The binder covers a patch of β-strands and neighbouring loops on the molybdopterin synthase sulfur carrier subunit from Frigoribacterium, and extends along the target's C-terminal tail. All structures and binding outcomes described here come from computation, and none has been measured.

Target sequence: MTTIDPHPTTDPRPPADAAAPTGVSATGVSATLRFFAAARTAVGRDDQRVEVPAGERPTVGRLLTEVRPVEGTSAADFRDVLLRCSFLVDGLTTRDREQLVPDGAVIDVMPPFAGG

Starting minibinder, 70 residues: PDPRRLLRIIDELMRIANPEDRAYLEEFRPLLEKFVAEYESGEAPYPEEYLRSYLEFLEDFRRQIEAAAQ

Computed backbone of the complex, before any changes:
Amino acid sequence: MTTIDPHPTTDPRPPADAAAPTGVSATGVSATLRFFAAARTAVGRDDQRVEVPAGERPTVGRLLTEVRPVEGTSAADFRDVLLRCSFLVDGLTTRDREQLVPDGAVIDVMPPFAGG
Amino acid sequence: PDPRRLLRIIDELMRIANPEDRAYLEEFRPLLEKFVAEYESGEAPYPEEYLRSYLEFLEDFRRQIEAAAQ
Repeated sequence: MTTIDPHPTTDPRPPADAAAPTGVSATGVSATLRFFAAARTAVGRDDQRVEVPAGERPTVGRLLTEVRPVEGTSAADFRDVLLRCSFLVDGLTTRDREQLVPDGAVIDVMPPFAGG
Repeated sequence: PDPRRLLRIIDELMRIANPEDRAYLEEFRPLLEKFVAEYESGEAPYPEEYLRSYLEFLEDFRRQIEAAAQ
């Protein structure tokens, strides 16, 4: 057990403590994923609210595992599309799926462009 | 930094993108419009970092679209 204050600067980065020292959330994290273009088509939704329970690390990648494509879409296709996406976490761009997500965040799921 | 630059960049990209990528940009543009309006009004005080993040994201879009046009 490490009582790490590794820049705990504030316990309250958000109302939840989603960025605890180990990255494990004590209360869980809820986020809203918004899907664009090919990601929206692959999932079959404009958006989806997803949750990571307490006791887990609420990373971008972990939240993506909670995505549920609507009935009739290909599970393999949506996973392939999501693997190629980048993300905006509350407007800040990231490709790091290990990034911890604060409770209440909005994540834009942005697939690459098709090109020509 | 001028937040309206975001709209000018995305409009420029729409002019050069193929139809499929243009449709994607059209889905994204309303979100940029909302951000720009909120940023300029001050009703939702965004740190300058948010504007910079969007600018970098659009430049990444440009690189992808231009690379595909090669």

The target offers a largely nonpolar surface that includes F36, L88, L92, M110 and, in the tail, F113. The binder meets it with helices 2 and 3. Each trial makes one or two swaps in the parent sequence, meaning the best design up to that point.

Trial 1 makes the swap D21E in helix 2, and the predicted effect is negative. In the parent sequence, D21 rests against target F113 and hydrogen-bonds to the backbone of A114. Glutamate keeps the charge but adds a methylene, which may spoil that geometry in this sequence. The variant cannot be placed reliably on the target, so its own contacts are unknown.

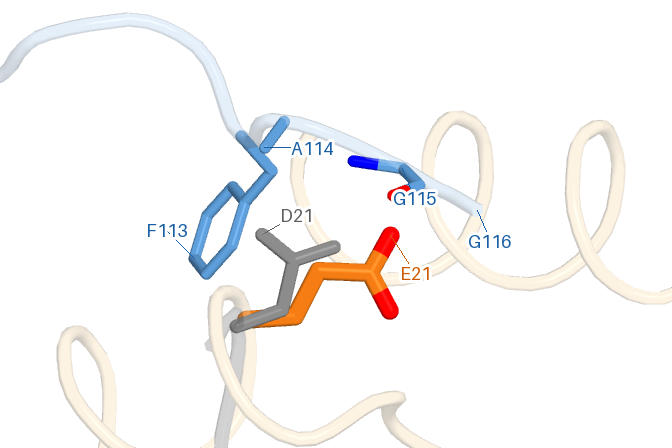
D21E is overlaid on the earlier pose, with the old side chain in gray, the new one in orange and target F113, A114, G115 and G116 in blue. Throughout, dashed lines are the polar contacts of just the one model drawn; a bond that most other predictions lack is treated as absent in the text.

Trial 2 pairs Y24F with S53I, and the modelled interaction gets much weaker. Binder Y24 lies against target A37, M110, P111 and F113 and hydrogen-bonds to the P111 backbone, while S53 in helix 3 bonds to the backbone of target G91 and T93. Both swaps remove a hydroxyl, probably leaving backbone groups without a partner. No dependable pose emerges, and the effects of the two cannot be separated.

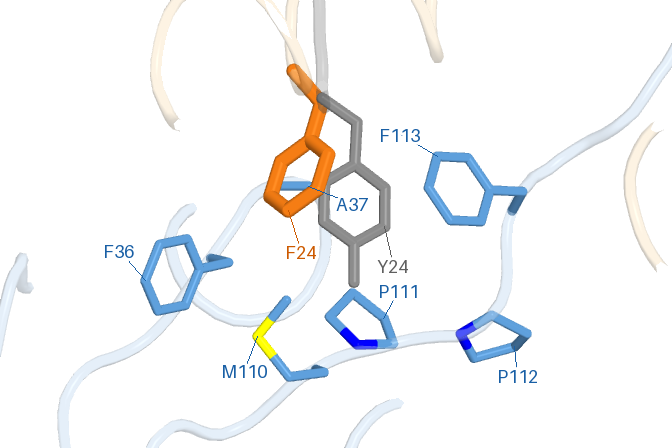
Y24F is superimposed on the earlier pose beside target A37, M110, P111 and F113.

With D21F and F57W in trial 3, predicted binding is greatly reduced. Phenylalanine cannot make the side-chain hydrogen bond of D21, and tryptophan may be too bulky where F57, in helix 3, meets target T93 and M110. Either could be responsible, and the variant's placement is too uncertain to check.

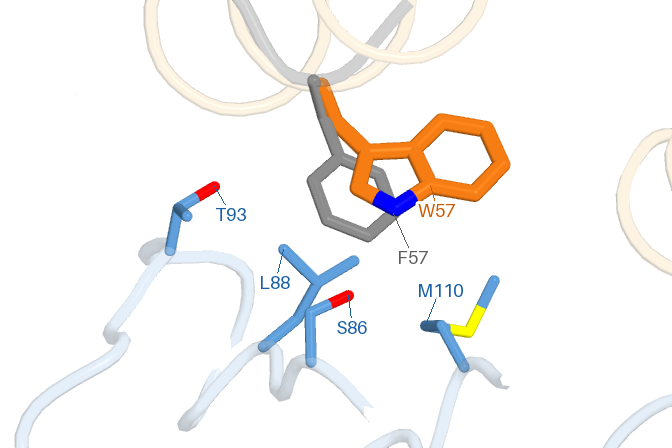
F57W is shown with target S86, L88, T93 and M110.

D21Q, in trial 4, is predicted to be harmful. The pose is again unresolved. Glutamine is neutral but shares glutamate's extra length, which suggests that the shorter aspartate better suits target F113 and A114 in the starting sequence.

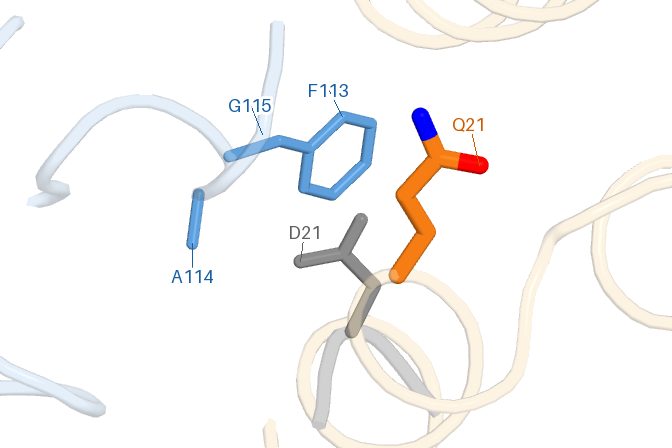
D21Q appears beside target F113, A114 and G115.

Trial 5 combines Y46R and F57H, and the predicted effect is strongly positive. Binder loop residue Y46 has no stable contact, and arginine there only grazes target L92. F57 lies against target T93 and M110, whereas H57 meets L88 and T93 and hydrogen-bonds to T93. A smaller, polar ring plausibly suits a threonine at the edge of a nonpolar patch, though neither swap is tested alone. Binder L31 also gains contact with target R34. Both swaps enter the parent sequence.

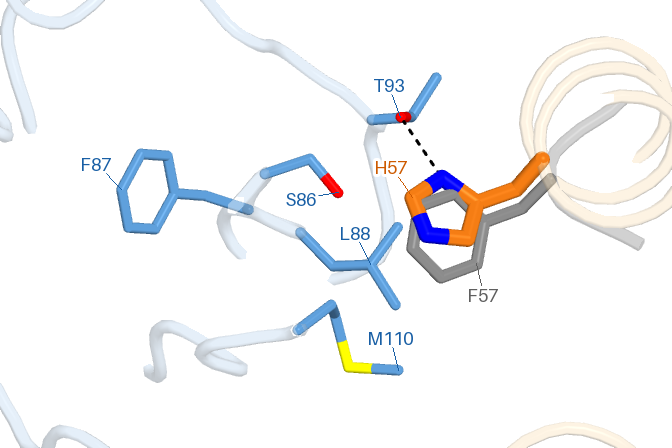
F57H is drawn among target S86, F87, L88, T93 and M110.

In trial 6, L25S makes the modelled interaction much weaker. L25 in helix 2 is one of the binder side chains surrounding target F113. Serine is small and polar, so it probably strips nonpolar cover from that ring, and the variant has no well-defined position on the target.

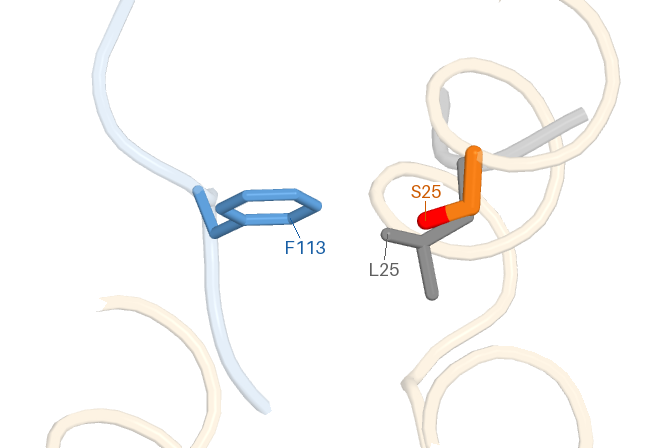
L25S is laid onto the earlier pose next to target F113.

Trial 7 introduces Y50K in helix 3, and predicted binding is greatly improved. Both side chains lean on target L92, which lysine can do with its aliphatic stem. Binder S53 gains a hydrogen bond to target T93, while binder D60 loses a salt bridge to target R95. These changes do not readily explain so large a gain. The positive charge may complement nearby target D90, but no salt bridge to it is modelled. K50 is carried forward.

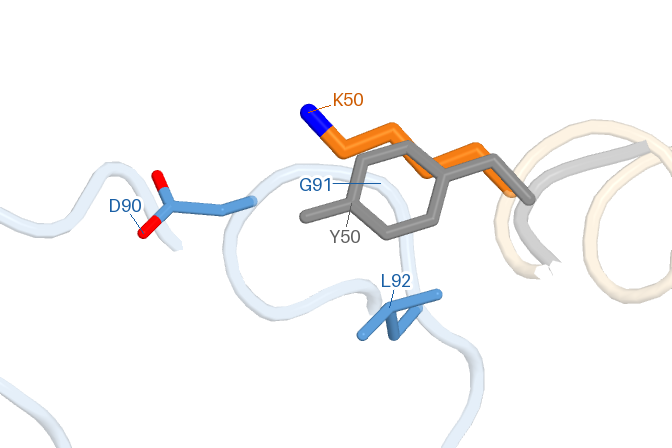
Y50K is shown alongside target D90, G91 and L92.

For L31K with A68T, in trial 8, the predicted effect is negative. In helix 2, K31 keeps the leucine's contacts with target F36 and D108 and forms a salt bridge to D108, but it also brings a positive charge close to target R34. Repulsion and the cost of partly burying a charge may outweigh the bridge. At the end of helix 3, T68 touches target G115 just as alanine does, although it may still share in the loss.

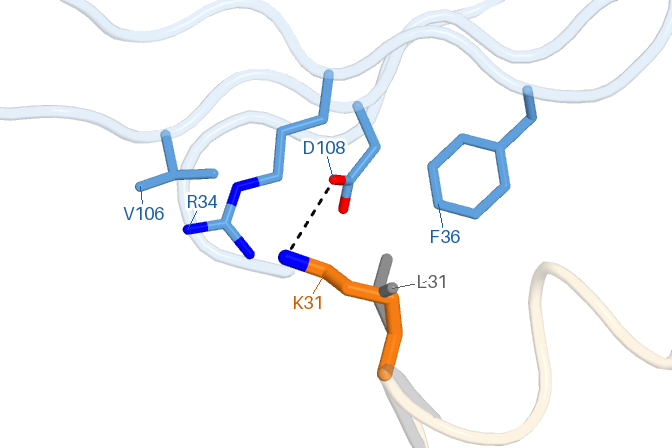
L31K appears with target R34, F36, V106 and D108, with the old binder overlaid on the new pose.

Trial 9 joins D21L to Y54L, a pair predicted to be very harmful. L21 still touches target F113 but gives up the aspartate's hydrogen bonding to the backbone of A114 and G115. In helix 3, position 54 trades contact with target G91 for L88, and binder S53 loses its bond to the G91 backbone. Binder L31 gains target L88 as H57 loses it, and binder Y24 loses target F36. The new nonpolar contacts apparently fail to repay these losses.

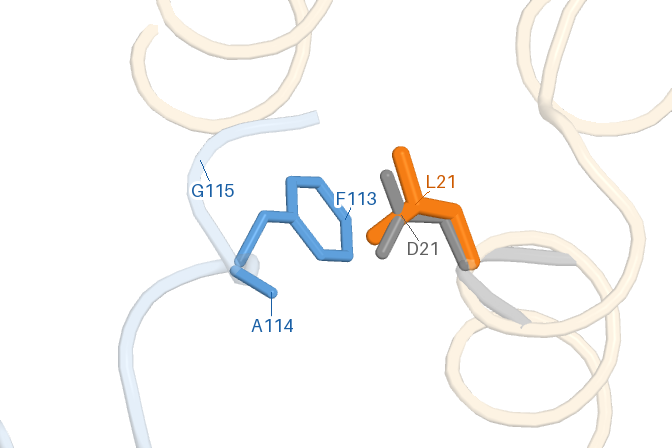
D21L is pictured with target F113, A114 and G115.

Trial 10 applies D21E together with F61Q, and the modelled interaction gets stronger. E21 stays against target F113 without the backbone hydrogen bonds, and Q61 in helix 3 keeps F113 while giving up M110. Binder H57 now meets target M110 in place of L88, and both H57 and S53 lose a hydrogen bond to target T93. The contacts do not clearly account for the gain. Since D21E alone is unfavourable in trial 1, either F61Q outweighs it or the changed surroundings accommodate glutamate. Both swaps join the parent sequence.

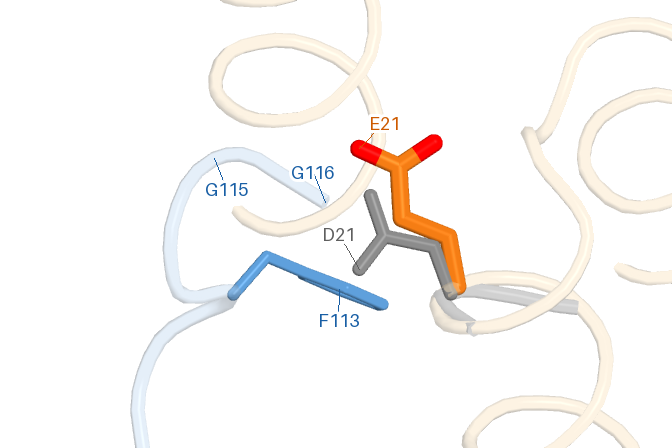
D21E is shown near target F113, G115 and G116, with the old binder superimposed on the new pose.

Y24M and the reversal Q61F make up trial 11, and predicted binding is sharply reduced. M24 touches the same target residues as tyrosine but cannot donate the hydrogen bond to the P111 backbone. F61 remains against target F113, and binder H57 recovers its contacts with target L88 and T93, hydrogen bond included. The missing tyrosine hydroxyl is a likely cause, though undoing F61Q may contribute.

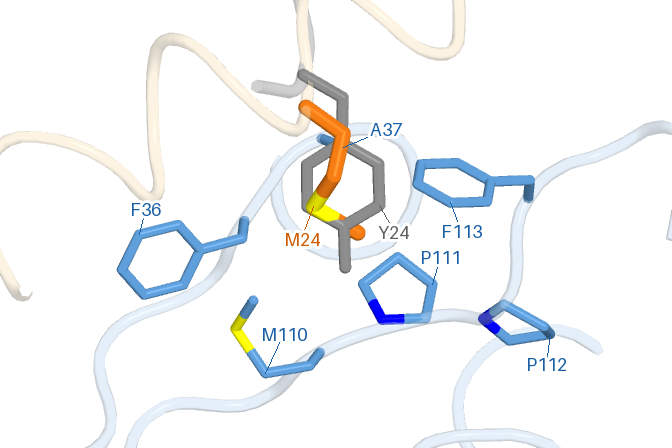
Y24M is drawn with target F36, A37, M110, P111 and F113.

In trial 12, E20D and K50G have a strongly negative predicted effect. E20 in helix 2 has no lasting contact with the target, while K50 rests on target L92. Glycine removes that side chain and tends to destabilize helices, making it the likelier cause, but the swaps are not separated and the resulting pose is unreliable.

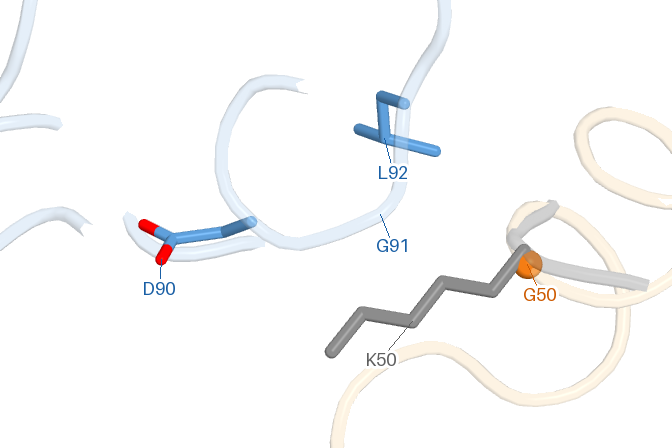
K50G is overlaid on the earlier pose by target D90, G91 and L92.

Trial 13 makes the single swap F28L, which is predicted to be very harmful. F28 reaches from helix 2 to target L88 and M110, whereas leucine only brushes M110. Nonpolar character alone seems insufficient here, and the ring's reach and broad face are probably needed to cover these strand residues.

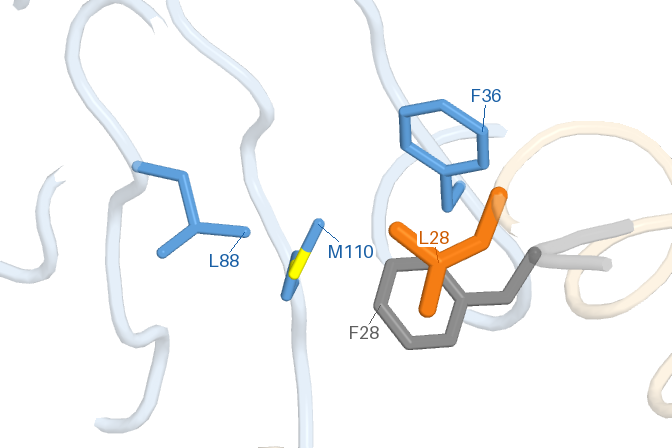
F28L appears with target F36, L88 and M110.

The swaps in trial 14 are Q61M and Q64R, and the modelled interaction gets far weaker. Both helix 3 glutamines touch target F113, and Q64 also meets P112 and hydrogen-bonds to the F113 backbone. The longer, charged arginine may not reproduce that bond, and methionine removes a polar group beside the tail. Without a trustworthy pose, both explanations are tentative.

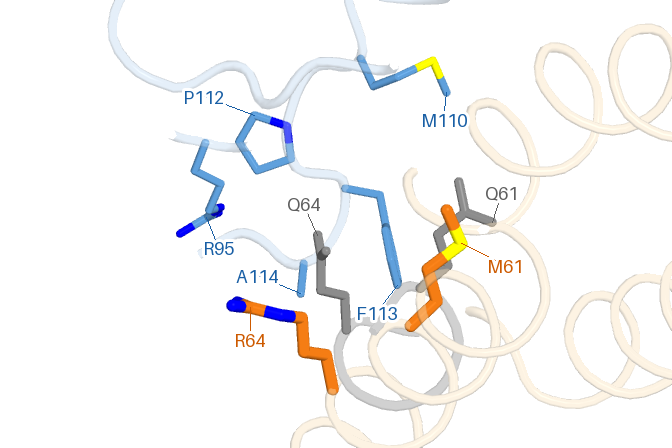
Q64R and Q61M are shown with target R95, M110, P112, F113 and A114.

Trial 15 brings in N18D and A68G, leaving predicted binding essentially unchanged. Binder loop position 18 makes no persistent contact before or after. A68 has none in this parent sequence either, and glycine merely skims target G116. Neither swap is kept.

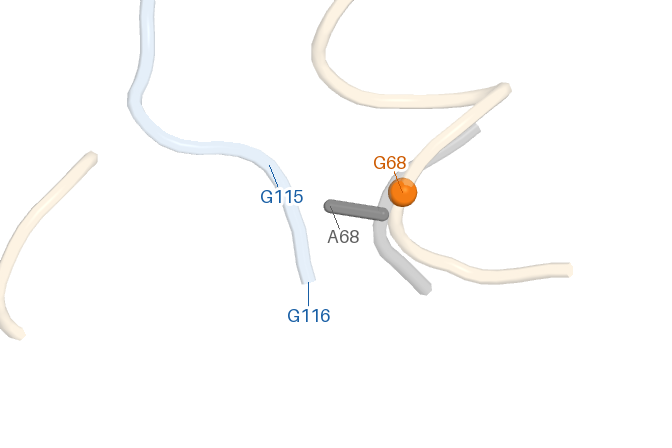
A68G is pictured near target G115 and G116.

P45A with A68R, in trial 16, is predicted to be harmless but brings no gain. Neither binder loop position 45 nor position 68 engages the target steadily with the old or new side chain, which fits their tolerance of change. The parent sequence stays as it is.

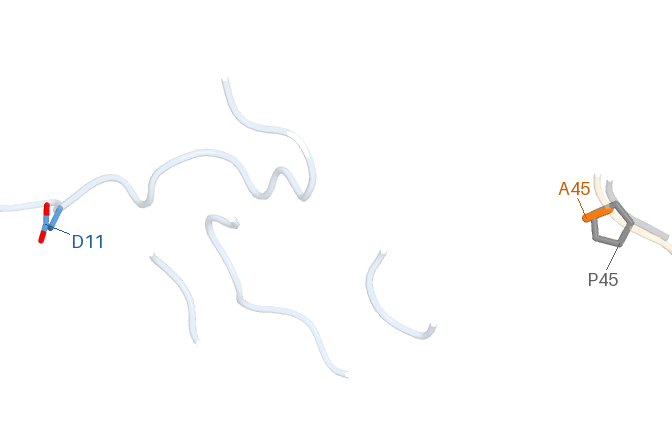
P45A is shown with target D11.

Trial 17 makes the swap Y24T, and predicted binding is greatly reduced. Threonine retains contact with target A37 and F113 but loses M110 and P111, including the backbone hydrogen bond. Its hydroxyl presumably sits too close to the helix to reach. Together with the paired trials containing phenylalanine and methionine, this suggests that position 24 needs both bulk and a hydrogen-bond donor at its tip.

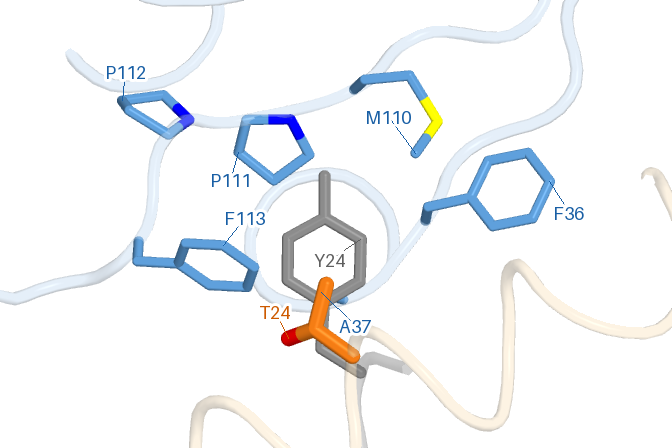
Y24T is drawn among target A37, M110, P111 and F113.

The best design overall comes from trial 10 and carries D21E, Y46R, Y50K, F57H and F61Q. Its predicted binding is greatly improved over the start, and its interface is modelled with confidence.

Final sequence: PDPRRLLRIIDELMRIANPEERAYLEEFRPLLEKFVAEYESGEAPRPEEKLRSYLEHLEDQRRQIEAAAQ

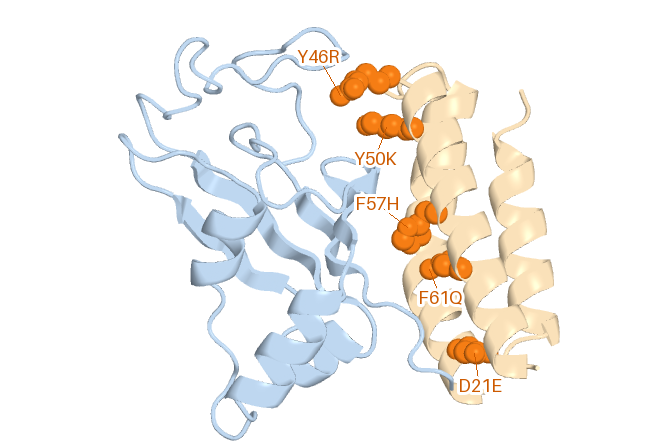
The whole final complex shows the target in pale blue and the binder in pale orange, with side chains that differ from the start as orange spheres.

The predictions favor a binder that surrounds target F113, covers L88 and M110, and hydrogen-bonds to the exposed backbone nearby. On binder helix 2, that means tyrosine at 24, a substantial nonpolar side chain such as leucine at 25, and phenylalanine at 28, each supported by a single swap. Binder L31 covers target F36, and binder E27 forms a salt bridge with target R40, although E27 is never varied.

On helix 3, the predictions favor lysine at 50 beside target L92. Evidence from paired swaps also points to polar side chains further along: serine at 53 for the backbone of target G91 and T93, histidine at 57, and glutamines at 61 and 64 beside the tail. Binder position 21 is acidic in every parent sequence, with the suitable length apparently depending on context, while positions 18, 45 and 68 tolerate the swaps tried. The changes to avoid are shrinking binder residues 24, 25 or 28 and, less certainly, removing the hydrogen-bonding groups of S53 or Q64, placing glycine at 50, or putting a positive charge at 31 next to target R34.